Researcher: What surface does this nanobody cover on its target, the STAS-like domain-containing protein from Weissella?

The target sequence is: MKEQVIKLFEILGKEKGLDQHDGEIIHEIIATNIKNQTKSIVDFSGLSVIPSFFINHAIGQLYSEYSSNTLNDYVSFDVDTLTPTQIKQIKIAMSIARTQLSSEELDADER

The starting nanobody is: EVQLVESGGGVVQPGGSLRLSCVASRITVSDYVMAWYRQTPGNQRDWLATISTRGKIYYADSVKGRFTVSRDNAKNTVYLQMNSLRPEDTALYYCRDLTSSYWGQGTLVTVSS

In silico complex, binder last:
């Protein structure tokens, strides 16, 4: 399987002040890689602040388009490029995204 | 292997305009996330603008209102129209497919009286 290291600082050109538009750009790259059967490895080096809006738009929104199995195969994070605080923040954001998807699935299986 | 060729750079006076071109081979530019960057010696490459596969365009604050990205799918080309050029816009300009690590040779823009 082909892989791409997505170096966020290199692509976005800023260490802080990331917004939802920055997240949308990263989402588009990952979605394009999935279509091309390329794994995305997200590299957070050079970022000092990673806001929840950015993570939600870059990564969280993928759960509305792809199954968890697909995302497990095609998206990973380089945790060596994250502080422990950043890892915690990202895990919380992803947990919320998965919970929203699971809640929708439970509603569909109502009763 | 993707190849991107930038052109259209040159010497221009402050307040002038230039249009840069990025011609792609081996990919269809409308299927990829394409971006423009620039670099001065001794500095990192600065992101300028991105055009998504759906044609949504994002600009860096430093160039918003002066630079315009467009795409001509028939010519497989992405453009950067640069207006109201300033000496600080002097740089080597690069086009990039954001799903690739390729950096071409770039095209030089010099803004000088």
């Amino acid at each position: 399987m082909k892989e791409q290291v997505i170096k966020l600082f290199e692509i976005l050109g800023k260490e802080k002040g990331l917004d939802q538009h920055d997240g949308e750009i990263i989402h588009e790259i990952i979605a394009t890689n999935i279509k091309n059967q390329t794994k995305s490895i997200v590299d957070f080096s050079g970022l000092s602040v990673i806001p929840s809006f950015f993570i939600n738009h870059a990564i969280g929104q993928l759960y509305s388009e792809y199954s968890s199995n697909t995302l497990n195969d095609y998206v990973s994070f380089d945790v060596d490029t994250l502080t422990p605080t950043q890892i915690k923040q990202i895990k919380i954001a992803m947990s919320i995204a998965r919970t929203q998807l699971s809640s929708e699935e439970l509603d569909a299986d109502e009763r | 292997e993707v190849q991107l060729v930038e052109s259209g750079g040159g010497v221009v006076q402050p307040g002038g305009s230039l249009r840069l071109s990025c011609v792609a081979s081996r990919i269809t530019v409308s299927d990829y996330v394409m971006a423009w960057y620039r670099q001065t010696p001794g500095n990192q490459r600065d992101w300028l603008a991105t055009i998504s596969t759906r044609g949504k365009i994002y600009y860096a604050d430093s160039v918003k209102g002066r630079f315009t990205v467009s795409r001509d799918n028939a010519k497989n080309t992405v453009y950067l129209q640069m207006n109201s050029l300033r000496p600080e816009d002097t740089a080597l300009y690069y086009c990039r497919d954001l799903t690739s690590s390729y950096w071409g040779q770039g095209t030089l823009v010099t803004v000088s009286s």

Modeller: It covers a mostly helical face, where the target's Ile11, Ile25 and Ile29 lie among acidic Glu10, Glu24 and Glu28 and polar Gln4, Thr32 and Asn33. Every structure and outcome here comes from computation rather than laboratory measurement. Numbering is sequential along each chain, with no antibody scheme, and all substitutions are in the nanobody.

Researcher: How does glycine in place of Arg96, in CDR3, affect the thermodynamic favourability of binding?

Modeller: Predicted favourability goes down sharply. Arg96 forms a salt bridge with the target's Glu10, and glycine has no side chain to replace it. The mutant cannot be placed reliably, suggesting that the charge pair helps anchor the nanobody.

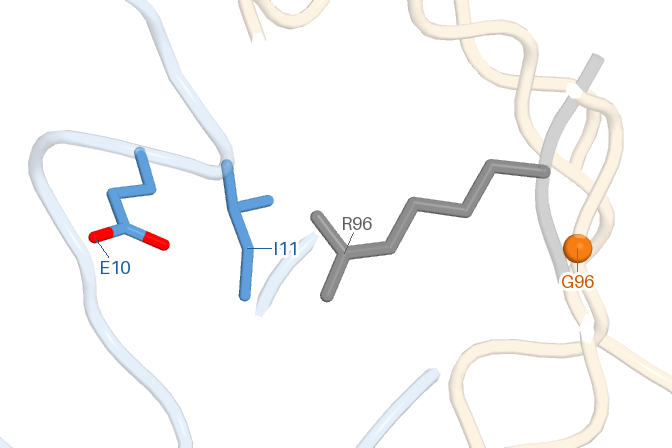
Glycine in place of Arg96 is shown near target Glu10 and Ile11, with the old side chain gray, the new residue orange and target residues blue. These views use one predicted model apiece and draw its polar contacts as dashes; the text goes by what most predictions agree on, which may be fewer bonds.

Researcher: Do isoleucine in place of Leu98 and threonine in place of Ser100, both in CDR3, tighten or loosen the complex?

Modeller: They greatly loosen the modelled complex. Leu98 rests against target Ile29 and hydrogen-bonds through its backbone to target Gln4, which Ser100 only grazes. The mutant has no dependable orientation. Both new side chains branch close to the backbone and may strain the loop, but their effects cannot be separated.

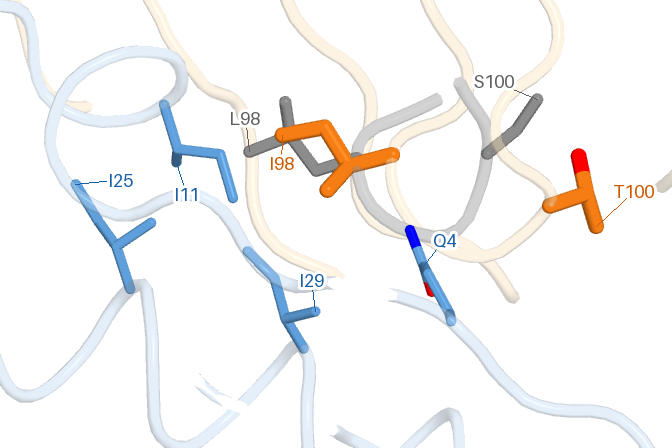
Isoleucine in place of Leu98 and threonine in place of Ser100 appear with target Gln4, Ile11, Ile25 and Ile29.

Researcher: What's the likely effect of proline in place of Asp31, in CDR1?

Modeller: Likely a loss in binding. Asp31 only brushes target Thr32. Proline gains a backbone hydrogen bond to target Asn36, but the nanobody's Thr99 loses its packing against target Asn33. Proline's rigidity may alter how the loops sit.

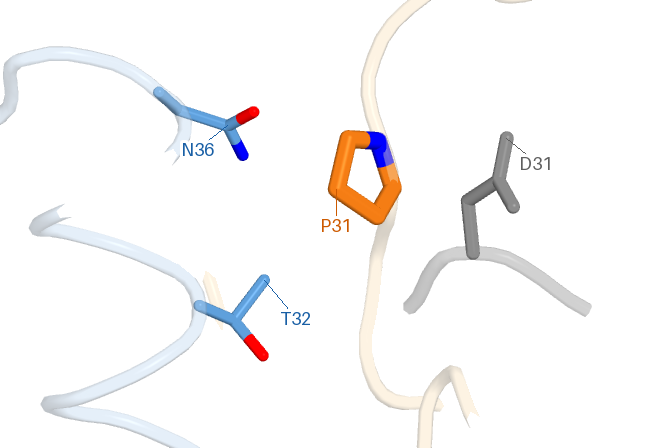
Proline in place of Asp31 is shown with target Thr32 and Asn36.

Researcher: Up, down or flat: binding with serine in place of Asp31 and valine in place of Thr99?

Modeller: Far down, in the prediction. Asp31 scarcely meets the target, whereas Thr99, in CDR3, lies against its Thr32 and Asn33. The mutant's placement is uncertain. Losing threonine's hydroxyl beside polar residues could be costly, though this pair does not isolate that.

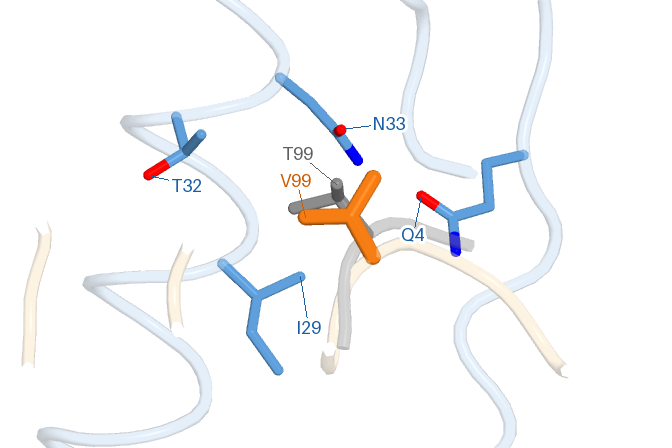
Valine in place of Thr99 appears with target Gln4, Ile29, Thr32 and Asn33.

Researcher: What's the verdict on tryptophan in place of Tyr58, in CDR2, with aspartate in place of Ser101, in CDR3?

Modeller: Favourable: predicted binding improves, and this mutant replaces the start as the running best. Like tyrosine, tryptophan covers target His21, Glu24 and Ile25 and hydrogen-bonds to that glutamate. Asp101 skims target Gln4, where serine had no steady partner, while Thr99 loses its packing against target Asn33. The broader ring may fit the helix better, but either substitution could be responsible.

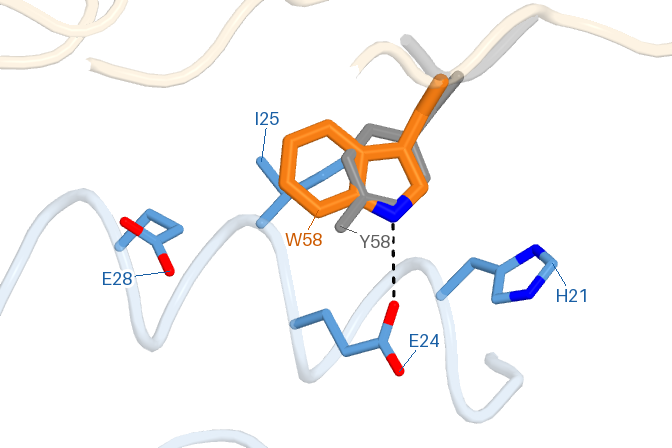
Tryptophan in place of Tyr58 is shown with target His21, Glu24, Ile25 and Glu28.

Researcher: On that background, how does valine in place of Thr99 alone affect the favourability of binding?

Modeller: It falls steeply in the model. Thr99 here sits against target Ile29 and Thr32. Valine keeps the latter contact and makes a backbone hydrogen bond to target Gln4, but loses the isoleucine. Since valine is nearly threonine's shape, the missing hydroxyl probably matters.

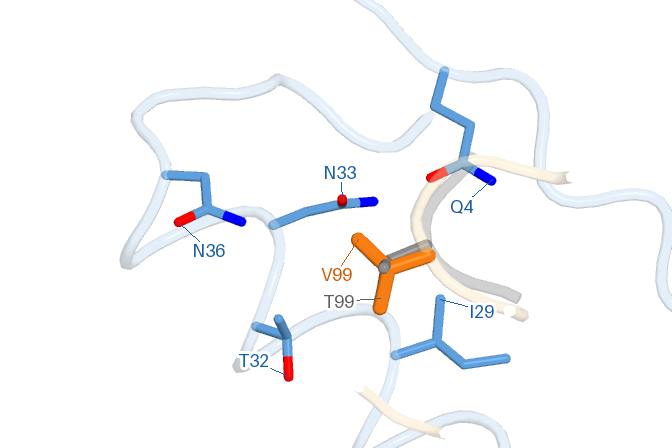
Valine in place of Thr99 appears among target Gln4, Ile29, Thr32, Asn33 and Asn36.

Researcher: Is the complex tighter or looser with aspartate in place of Arg96 and alanine in place of Leu98?

Modeller: Much looser, as computed, with no trustworthy arrangement. Aspartate would put a negative charge where arginine pairs with target Glu10, and alanine is probably too short to reproduce leucine's packing against target Ile11 and Ile29. Either could account for the loss.

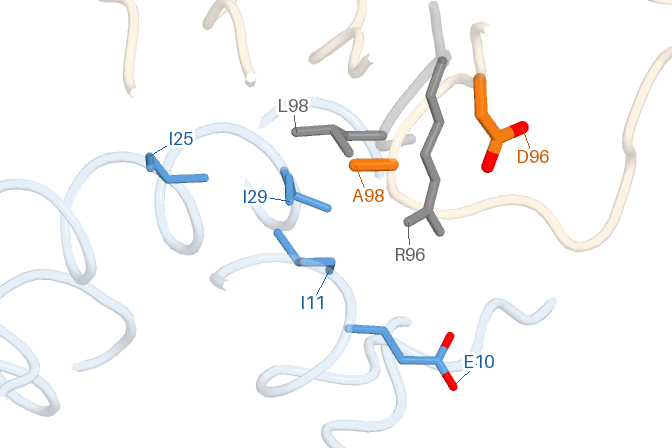
Aspartate in place of Arg96 and alanine in place of Leu98 are shown with target Glu10, Ile11, Ile25 and Ile29.

Researcher: What should we expect from arginine in place of Leu98?

Modeller: A large loss in binding is expected. Leucine nestles against target Ile11 and Ile29, whereas the arginine mutant finds no convincing position. A long, charged side chain presumably suits that hydrophobic patch poorly.

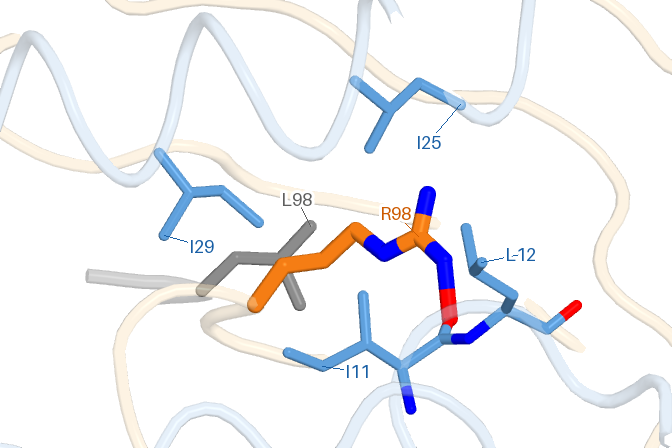
Arginine in place of Leu98 appears with target Ile11, Leu12, Ile25 and Ile29.

Researcher: Is binding up, down or flat with tyrosine in place of Val33, in CDR1, and glutamine in place of Leu98?

Modeller: Predicted binding is far down. Val33 fits against target Glu28 and Ile29, sharing that isoleucine with Leu98. Tyrosine may crowd the spot, and glutamine brings polarity to a greasy surface, but the mutant's geometry is too uncertain to tell which matters.

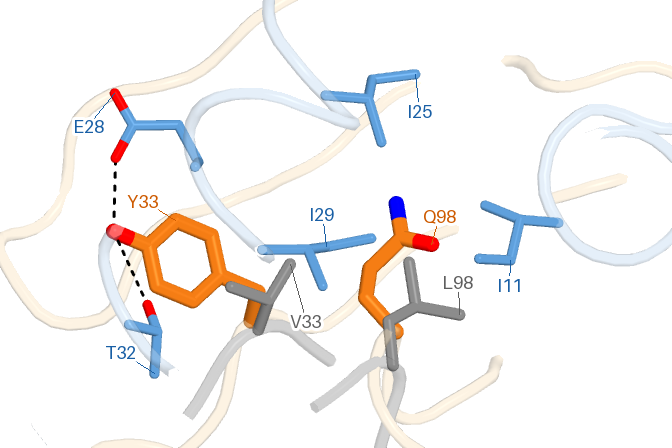
Tyrosine in place of Val33 and glutamine in place of Leu98 are shown with target Ile11, Ile25, Glu28 and Ile29.

Researcher: What's the verdict on alanine in place of Thr53, in CDR2, with leucine in place of Ser100?

Modeller: Favourable: computed binding improves, and both join the running best. Thr53 grazes target Glu28 and Thr32, and alanine only the latter; position 100 trades a faint contact with target Gln4 for one with target Lys2. Elsewhere, the nanobody's Arg54 gains a salt bridge to target Glu65 and its Thr99 a backbone hydrogen bond to target Gln4, while its Lys56 loses a bridge to target Glu24. The benefit may therefore be indirect, and neither substitution can be singled out.

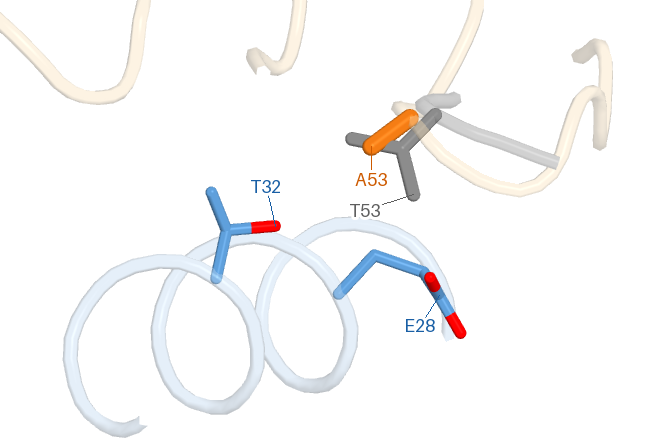
Alanine in place of Thr53 appears with target Glu28 and Thr32.

Researcher: What happens to the favourability of binding with asparagine in place of Thr99?

Modeller: It goes up in the prediction, making this the running best. Asparagine keeps the backbone hydrogen bond to target Gln4 and the packing against target Thr32. Where threonine leans on target Ile29, asparagine hydrogen-bonds to that residue's backbone, and also to target Asn33. Its amide, both donor and acceptor, seems well matched to these polar partners.

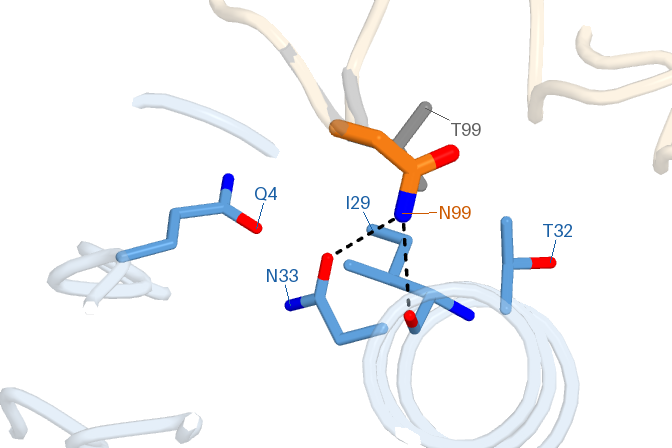
Asparagine in place of Thr99 is shown with target Gln4, Ile29, Thr32 and Asn33.

Researcher: Does valine in place of Asn99 tighten or loosen the complex?

Modeller: It loosens the modelled complex severely. Contacts with target Gln4 and Thr32 survive, but the hydrogen bonds to target Ile29 and Asn33 vanish, again suggesting that polarity matters here. The nanobody's Asp101 no longer sits near the like-charged target Glu10, but any relief is insufficient.

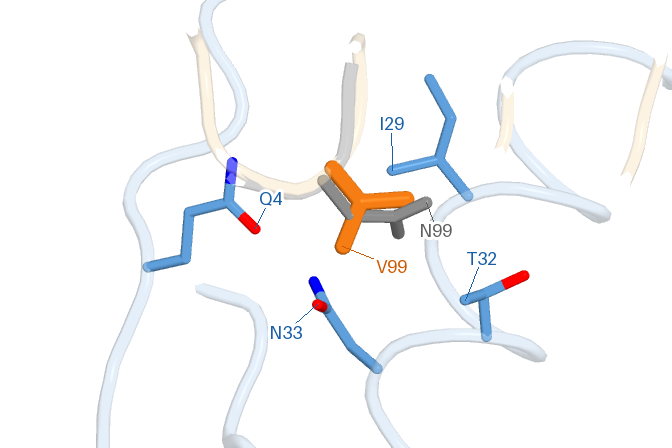
Valine in place of Asn99 appears with target Gln4, Ile29, Thr32 and Asn33.

Researcher: What's the likely effect of glutamine in place of Ser52, in CDR2, and tyrosine in place of Leu98?

Modeller: Likely a large loss in binding. Position 52 exchanges packing against target Glu28 for a hydrogen bond to the backbone of target Ile11. Tyrosine retains the target's Gln4 and Ile11 and hydrogen-bonds to its Glu10, but leaves its Ile29. The whole nanobody shifts, perhaps to accommodate the added bulk: Val33 comes off target Glu28, framework Trp47 comes off target Ile25, and framework Tyr37 loses its hydrogen bond to target Ile11.

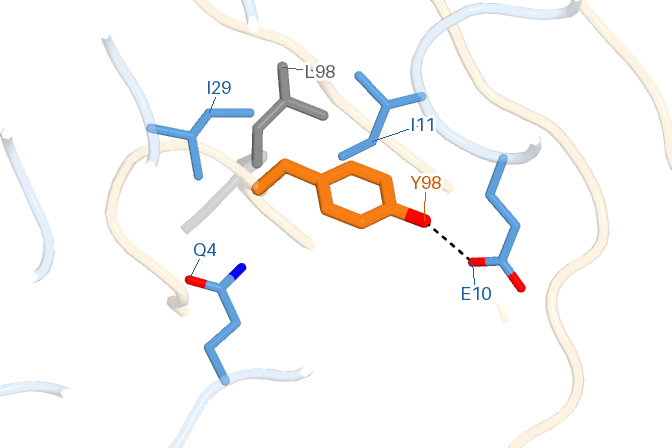
Tyrosine in place of Leu98 is shown with target Gln4, Glu10, Ile11 and Ile29.

Researcher: Up, down or flat with leucine in place of Asp31 and methionine in place of Asn99?

Modeller: Modelled binding is sharply down. Position 31 stays peripheral. Methionine lies against target Ile29 and Thr32 without asparagine's side-chain hydrogen bonds. The nanobody's Arg96 swaps its salt bridge for a hydrogen bond to the backbone of target Ile11, Leu98 loses its bond to target Gln4, and Val33 its packing against target Glu28. Methionine is a plausible cause, though it is not isolated.

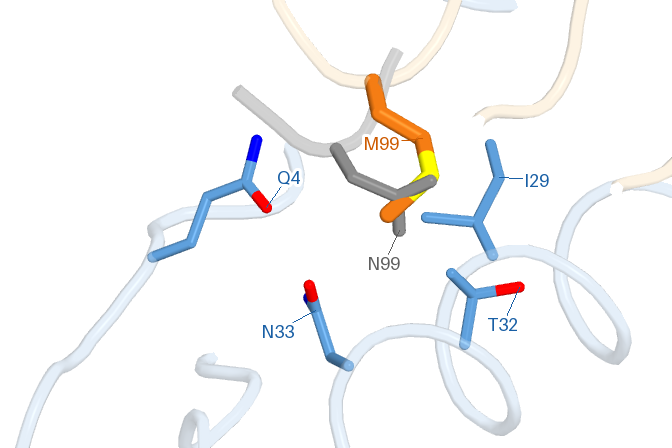
Methionine in place of Asn99 appears with target Gln4, Ile29, Thr32 and Asn33.

Researcher: What's the verdict on glutamate in place of Asp31?

Modeller: Neutral. Predicted binding is about unchanged, so the running best keeps aspartate. Both acids only brush target Thr32 and Asn36, and the extra length apparently finds nothing useful.

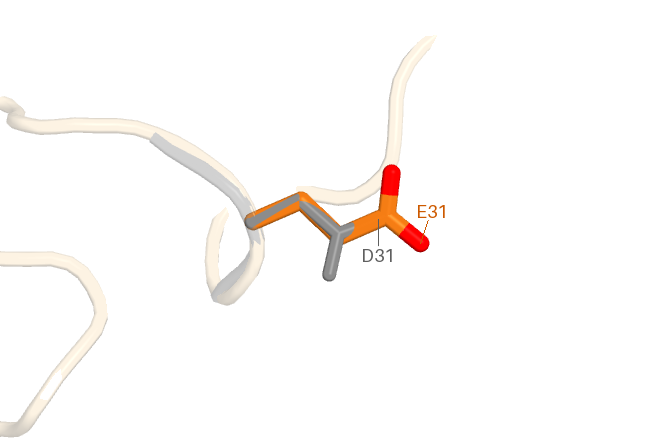
Glutamate in place of Asp31 is shown, with no target residue near enough to draw.

Researcher: How is the favourability of binding affected by phenylalanine in place of Arg54, in CDR2, and glycine in place of Arg96?

Modeller: It drops heavily in the model. Arg54 bridges to target Glu28 and Glu65, whereas phenylalanine merely skims target Glu28 and Lys35. Glycine gives up the bridge to target Glu10. The nanobody's Lys56 also loses its packing and bridge with target Glu28, and target Ile11 gains packing from Tyr37 but loses it from Leu98. Removing positive charges from opposite an acidic face probably explains the drop, though phenylalanine's share is unknown.

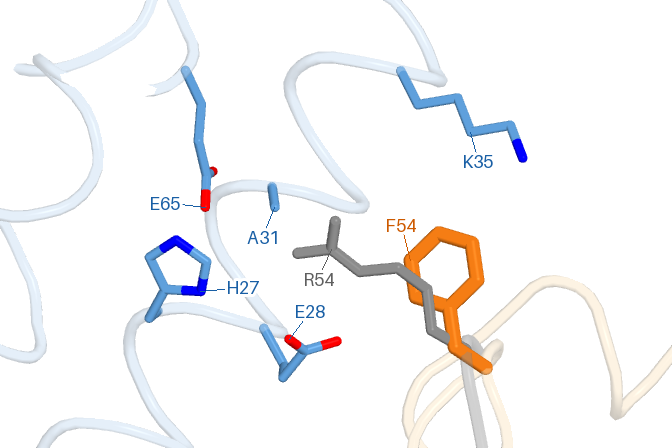
Phenylalanine in place of Arg54 appears with target His27, Glu28, Ala31, Lys35 and Glu65.

Researcher: Which design is best overall?

Modeller: The one carrying Ala53, Trp58, Asn99, Leu100 and Asp101. It has a confidently modelled interface and is predicted to bind far better than the start.

Its sequence is: EVQLVESGGGVVQPGGSLRLSCVASRITVSDYVMAWYRQTPGNQRDWLATISARGKIWYADSVKGRFTVSRDNAKNTVYLQMNSLRPEDTALYYCRDLNLDYWGQGTLVTVSS

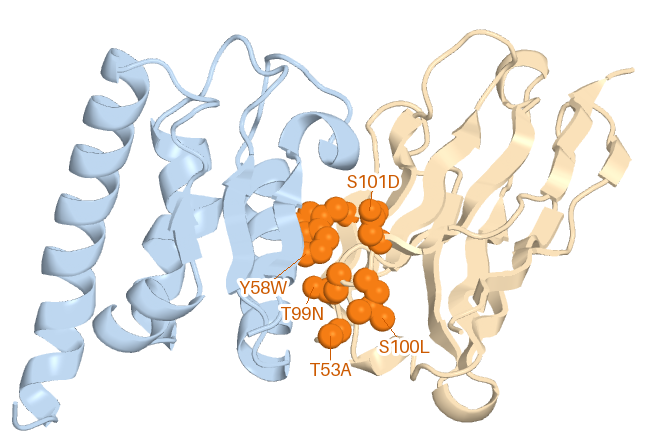
The whole final complex is shown with the target pale blue, the nanobody pale orange and side chains that differ from the start as orange spheres.

Researcher: So what does this target want from a binder?

Modeller: The predictions favour a CDR3 with arginine at 96 for target Glu10, leucine at 98 for target Ile11 and Ile29, and a compact hydrogen-bonding residue at 99, preferably asparagine, for target Asn33 and the backbone of target Ile29. The best design also has small, hydrophobic Val33, a broad aromatic ring at 58, and positive Arg54 and Lys56 facing target glutamates, although no mutant isolates their contributions.

The predictions argue against removing the charge at 96, putting a nonpolar residue such as valine at 99, or placing proline at 31, where glutamate is tolerated. Every mutant that replaces Leu98 fares far worse, though only arginine appears on its own. New hydrogen bonds seem most useful when the existing salt bridges and overall fit stay intact.